Side-chain substitutions in a minibinder against a Tilletia COQ10 START domain protein

The target is a coenzyme Q-binding protein COQ10 START domain-containing protein from Tilletia, or possibly one domain of it: MKDFKYSPEELYNIVADVESYSSFLPNCLESRVVGPADPPHPTLTPRTVHLHADETQAVRRTGKAVRADLTVGFNAFKESYTSRVEMVPSRYVTATADTDSNPLFKHLYTEWSFHTASSNSSVPLSLFNPSSSASSTTTPSGSPPSPSSSHATRLEFTLEYAFRNPLYGMVASKAFDVMAGRMMHAFEERAIQLYGRR

The starting design is an 88-residue minibinder: MSALERLKEILRDYEVEYEEDGNVITLKARIEREDVTIDPRLEFERDEEDPDEFKRAVLTVDVYFDNGSLFRTRVLIPAEVIRLLLSL

Here is the predicted structure of the unmutated complex.
Amino acid sequence: MKDFKYSPEELYNIVADVESYSSFLPNCLESRVVGPADPPHPTLTPRTVHLHADETQAVRRTGKAVRADLTVGFNAFKESYTSRVEMVPSRYVTATADTDSNPLFKHLYTEWSFHTASSNSSVPLSLFNPSSSASSTTTPSGSPPSPSSSHATRLEFTLEYAFRNPLYGMVASKAFDVMAGRMMHAFEERAIQLYGRR
Amino acid sequence: MSALERLKEILRDYEVEYEEDGNVITLKARIEREDVTIDPRLEFERDEEDPDEFKRAVLTVDVYFDNGSLFRTRVLIPAEVIRLLLSL
């Protein structure tokens, strides 16, 4: 299977639950929402999300932000910080750390974005009506068909960072391949836990 | 010698291919494994006020999984580190 078998809404719900991060994400030791924040600005978008003009209004209606305290650890590194977490349902979750006083990080930003799998799903799987004994009328059912591809999502995650000591950044970048695999696995396990295997 | 001239000298001496688009010089490598594609790129951004110097570099590493998902790391490298590295 080439895509996550979960909808953008289902995957978004996992990431938007900031307080659950320490229970399933590798290297997240503590995670807690500590307050509200001003909603996302409709004209400022994450690097991986492109909005059309009508989608900007959806950001205004549904976007929200919180402040969250996070603690991350990598062997010898353990650091806590407060982030502004912006959330737009089914589209993205971003976290921008307040690093002005942070002794380790000069910059720390994460971005999760959820993309429906590309599909030309105009071809129906079957035109048979297997429960036709209950609907022998000539009237259509009256409900529009749901797209079957709404349960297939590409997940994109970006980590952007700079250490105040820039040599640490060069060393840390060598471990990302291992971390990416661990994060993908943890995310799949969480989805199975919440929604069932698919 | 300017930082730009030193970079191009190094790239020429080691026969490293690069792309130049406006104020950005880009080095690329692509690594394919069985389950993932790893696509690192290093972008040197020239200073708008001194185009022969760099204001920063960005190392981006993309990890593409078979399910189409992307994990990306971007490391921001400040000008003082670039100058140190080019002064070897």

The site combines a β-strand edge with neighbouring helices. The binder's fifth strand forms backbone hydrogen bonds with target L155, F157, L159 and Y161, while binder side chains meet a largely nonpolar helical surface running from target P166 to M184. All structures and outcomes described here come from computation rather than measurement. Each variant carries substitutions in the parent, the best binder design up to that point.

The first variant combines F71H and V75A. In the parent, F71 lies among target F157, A180, M183 and M184, and V75 touches target Y161 and G169. The pair is predicted to be very damaging, and no reliable pose emerges. Loss of nonpolar packing is a plausible cause, though neither substitution can be blamed alone.

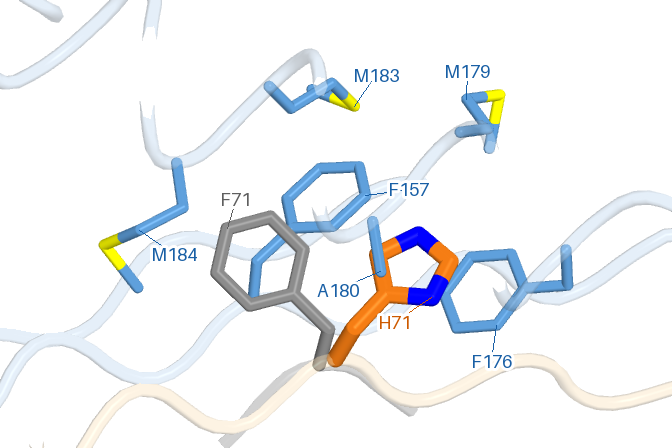
F71H is overlaid on the parent's pose near target F157, A180, M183 and M184, with the old side chain gray, the new one orange and target residues blue. Here and below, any dashes link polar atoms that lie close in one sampled model; the text counts only contacts that most of the models share.

N67E and R72Y alter two residues that hydrogen-bond to the target through their backbones. N67 also touches target K2 and D3, and R72 rests on target T158. The variant is far inferior by the score and cannot be placed with confidence. Its more negative charge may suit the acidic target residues D3, E156 and E160 poorly.

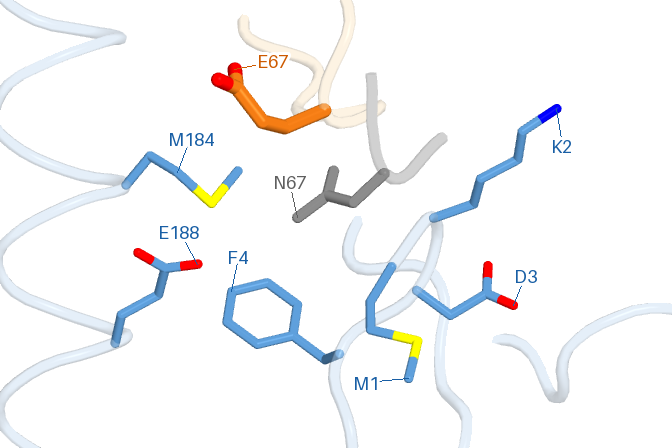
N67E is overlaid on the parent's pose near target K2, D3, F4 and E188.

V63Y replaces a fourth-strand valine that only grazes target D177. It is predicted to boost binding greatly, and the variant becomes the parent. The tyrosine lies against target F176, D177 and A180 and hydrogen-bonds to D177, suggesting that it spans a gap valine cannot. Binder N67 also gains contacts with target F4 and E188, although binder S69 and L76 lose some of theirs.

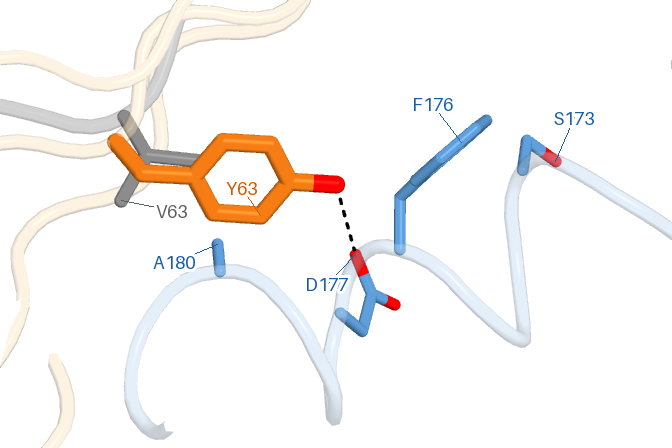
V63Y is shown with target S173, F176, D177 and A180.

R33S changes a loop residue with no lasting target contact, and the accompanying F71Y changes a ring that now reaches target F176 as well. Together they are expected to hurt badly. S33 makes no steady contact, while Y71 loses F176 but keeps its other neighbours. A hydroxyl may be costly in this nonpolar pocket, but the loop substitution could also contribute.

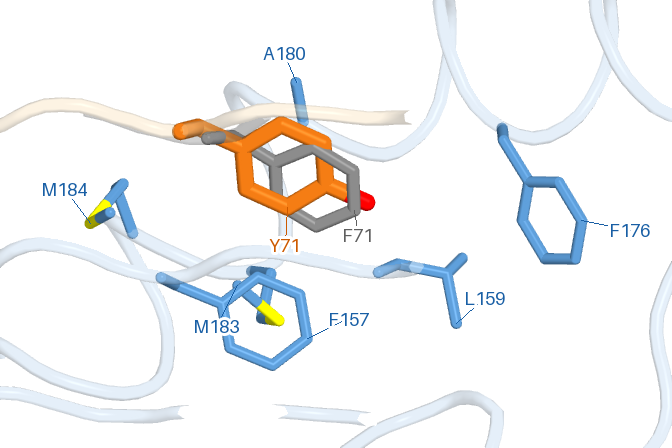
F71Y is shown with target F157, F176, A180, M183 and M184.

F71M exchanges the same pocket phenylalanine for a flexible nonpolar chain. This is predicted to diminish binding. Methionine retains target F157, A180, M183 and M184 but misses F176, so a rigid, flat ring probably fills the space better.

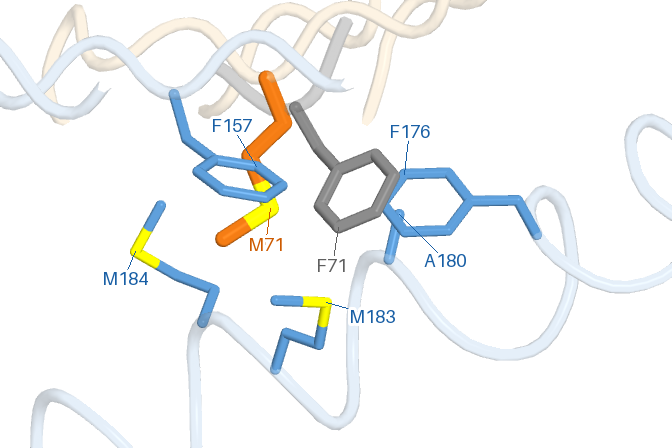
F71M is shown among target F157, F176, A180, M183 and M184.

P78V replaces a loop proline resting on target P166. It is predicted to destabilize the complex severely. Valine finds no steady contact and the pose shifts, perhaps because proline's constrained backbone shapes the turn out of the pairing strand.

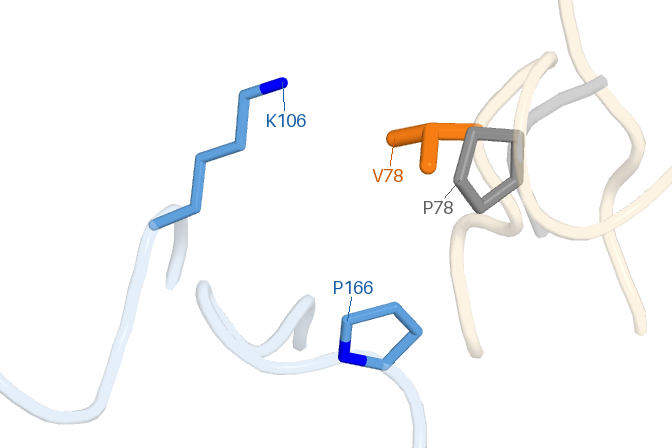
P78V is shown with target K106 and P166.

R30M alters a loop arginine that has no regular partner on the target. The variant is inferior by the score. Methionine has no partner either, and although binder L85 loses its contact with target M170, the interface offers no clear explanation.

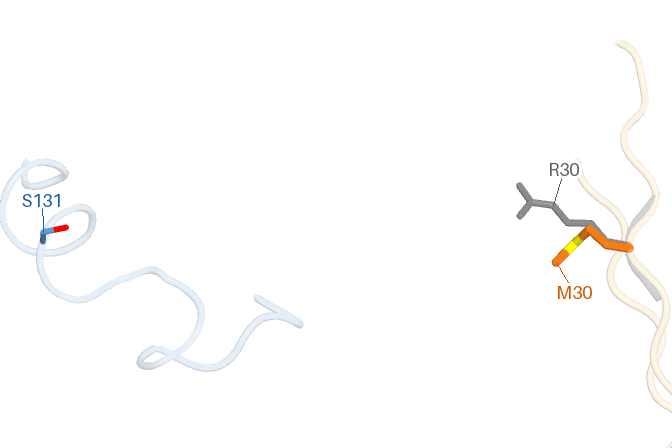
R30M is shown with target S131.

F65Y adds a hydroxyl to a fourth-strand ring lying over target A180, G181 and M184. It is predicted to be highly damaging. Tyrosine keeps these neighbours and even hydrogen-bonds to the G181 backbone, but contacts elsewhere with target M170, F176 and E188 disappear. Accommodating a polar group here may disturb the wider fit.

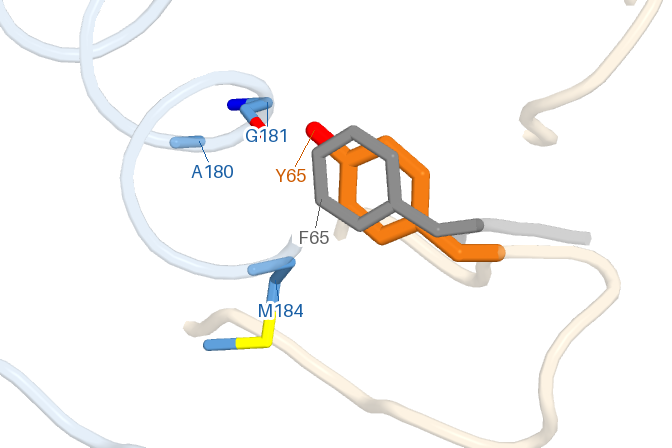
F65Y is shown with target A180, G181 and M184.

F65H puts a smaller, polar ring in place of that same phenylalanine. It is expected to hurt greatly. Histidine touches the same residues, while binder F71 and L85 lose target F176 and M170, respectively. Both results suggest that the shallow alanine and glycine patch prefers a wholly nonpolar ring.

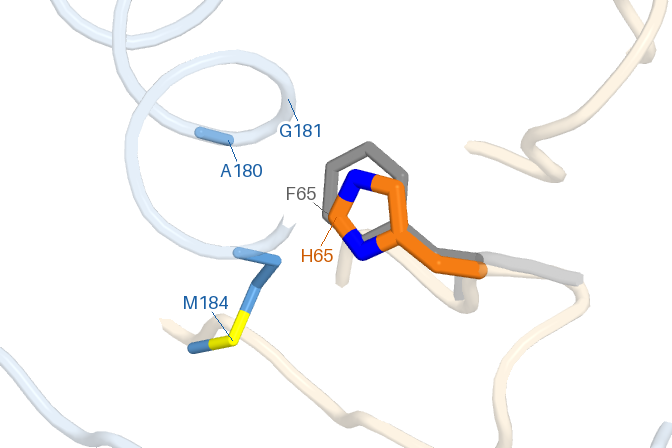
F65H is shown beside target A180, G181 and M184.

R33Y changes only the loop arginine at 33, which has no steady hold on the target. The variant is far inferior by the score. Tyrosine gains no hold either, but contacts increase along the paired strand and vanish at target P166, M170 and F176. An indirect effect on the binder's shape is possible, though the contacts do not establish a cause.

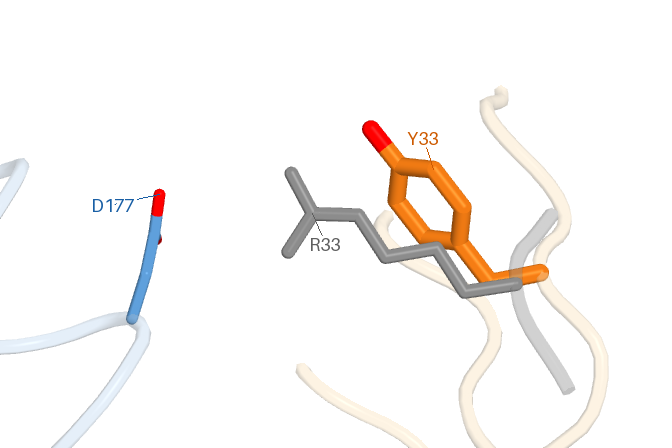
R33Y is shown with target D177.

R72E reverses the charge of a residue that touches target T158 and pairs with the backbone of target F157 and L159. It is predicted to diminish binding sharply, leaving no dependable pose. Repulsion from target E156 and E160 is plausible, and a preference for positive charge here would also fit the earlier variant containing R72Y.

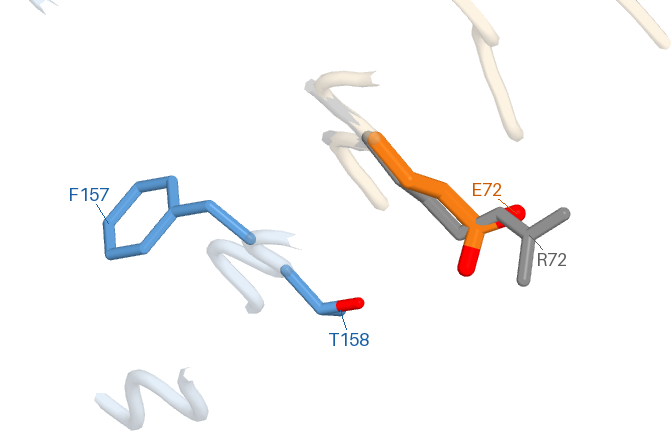
R72E is overlaid on the parent's pose near target F157 and T158.

V75W enlarges a fifth-strand residue that, in this parent, touches only target Y161. It is predicted to stabilize the complex and is carried forward. Tryptophan keeps Y161 and reaches target G169 and M170, so its broad ring probably helps by bridging strand and helix. Binder L85 loses M170, but binder L76 regains target H107 and E160 and its backbone bond to Y161.

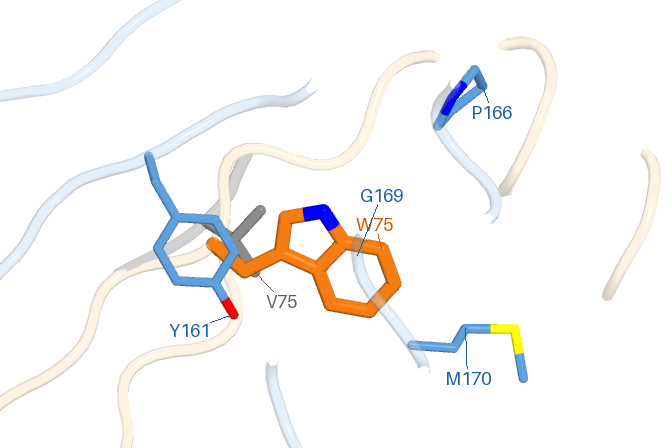
V75W is shown with target Y161, P166, G169 and M170.

P78I replaces the proline that still meets target P166 in the new parent. It is predicted to be very damaging. Isoleucine leaves P166 and merely brushes target K106. As with valine, a branched nonpolar chain seems unable to reproduce proline's geometry.

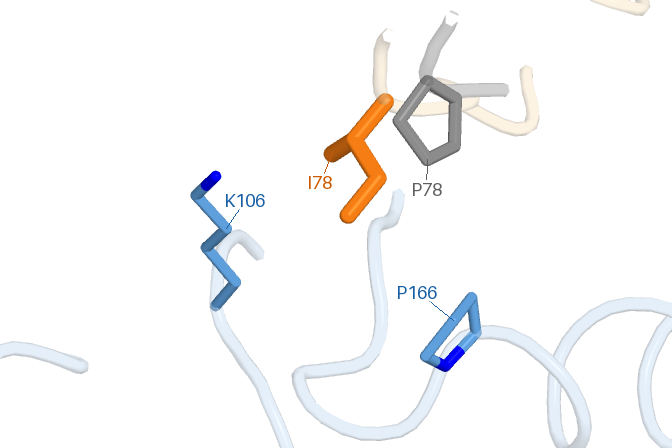
P78I is shown with target K106 and P166.

S69L changes a fifth-strand serine lying against target F4, L155 and M184. It is predicted to be tolerated, with no real gain, and the parent is kept. Leucine adds target M183 while binder F71 loses target M184, so the packing changes may cancel.

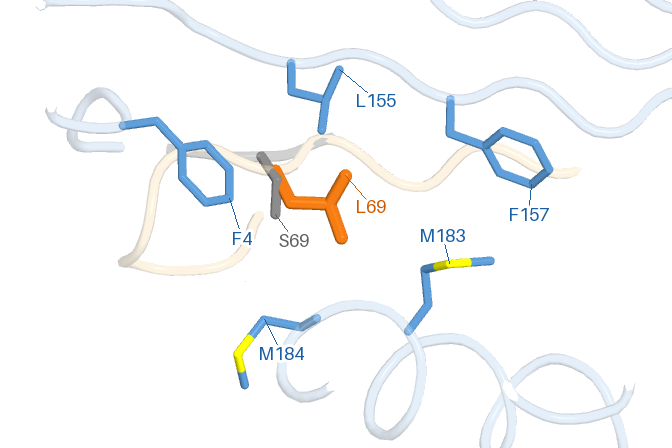
S69L is shown with target F4, L155, M183 and M184.

S69N alters that same serine and comes with V81A, which trims a second-helix residue touching target P166. The pair is predicted to be advantageous, and this variant becomes the parent. N69 touches target F4 and L155 and hydrogen-bonds to the L155 backbone, while A81 keeps P166. Binder L84 and L88 now reach target L167 and M170, although binder N67 loses its hydrogen bonds to target F4 and E188. The amide may secure the strand's end and the alanine may let the helix settle closer, but their contributions cannot be separated.

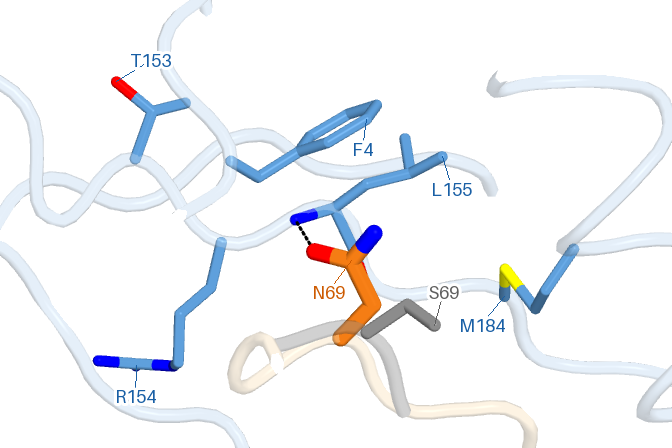
S69N is shown with target F4, T153, R154 and L155.

F71D and T73I replace the ring lodged among target F157, A180, M183 and M184 and a threonine touching target F176. They are predicted to destabilize the complex greatly, and no credible pose is found. Burying a carboxylate in the nonpolar pocket is a likely penalty, although the part played by T73I is unknown.

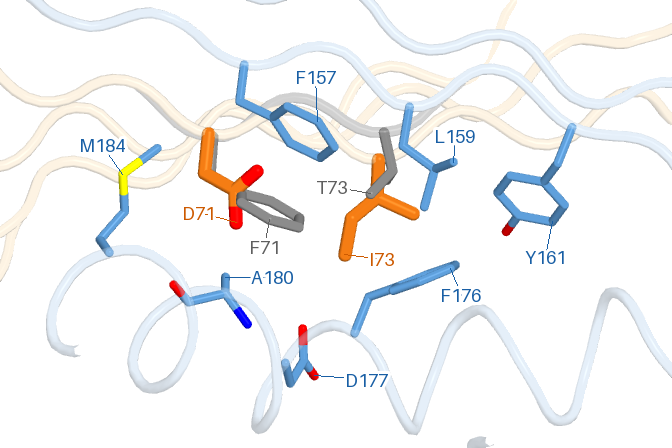
F71D and T73I are overlaid on the parent's pose near target F157, F176, A180 and M184.

D39I removes a charge from the third strand, at a position without steady target contact. The variant is about equal by the score and is not retained. Isoleucine likewise stays out of the interface, which probably explains the indifference, although binder L88 loses target M170.

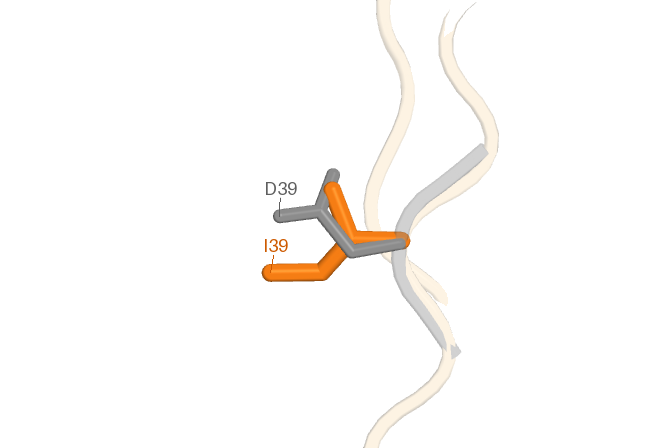
D39I is shown with no target residue near enough to draw.

The best design overall carries V63Y, S69N, V75W and V81A. It is far superior to the start by the score, and its interface is confidently predicted. Its sequence is: MSALERLKEILRDYEVEYEEDGNVITLKARIEREDVTIDPRLEFERDEEDPDEFKRAVLTVDYYFDNGNLFRTRWLIPAEAIRLLLSL

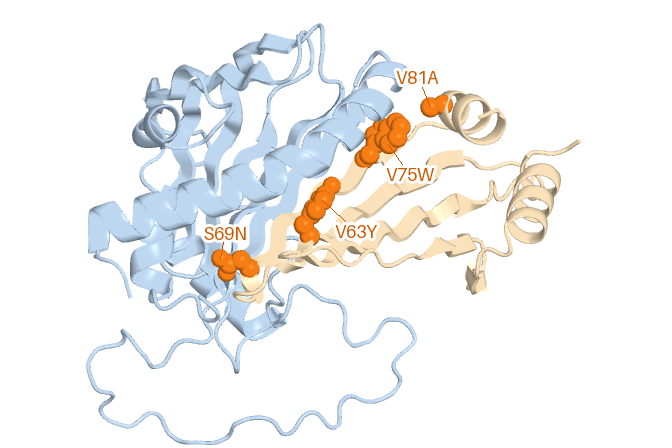
The final complex has the target in pale blue, the binder in pale orange and the side chains that differ from the start as orange spheres.

The predictions favor a binder that pairs with the target strand from L155 to Y161 through the backbones of its own L70, R72, R74 and L76. Arginine appears to suit this acidic edge, with binder R72 over target T158 and binder R74 in a salt bridge with target E160. Against the target helices, the favored binder residues are aromatic: phenylalanine at 65 and 71, tyrosine at 63 to reach target D177, and tryptophan at 75 to span target Y161 and M170. Asparagine at 69 and alanine at 81 are favored as a pair.

The predictions disfavor polar rings at binder position 65, any of the tested departures from phenylalanine at 71, negative charge at 72, and branched replacements for proline at 78. They also favor keeping binder R30 and R33, even though neither steadily touches the target. An added hydrogen bond is not enough in itself, and is expected to help only where the surrounding nonpolar packing can accommodate it.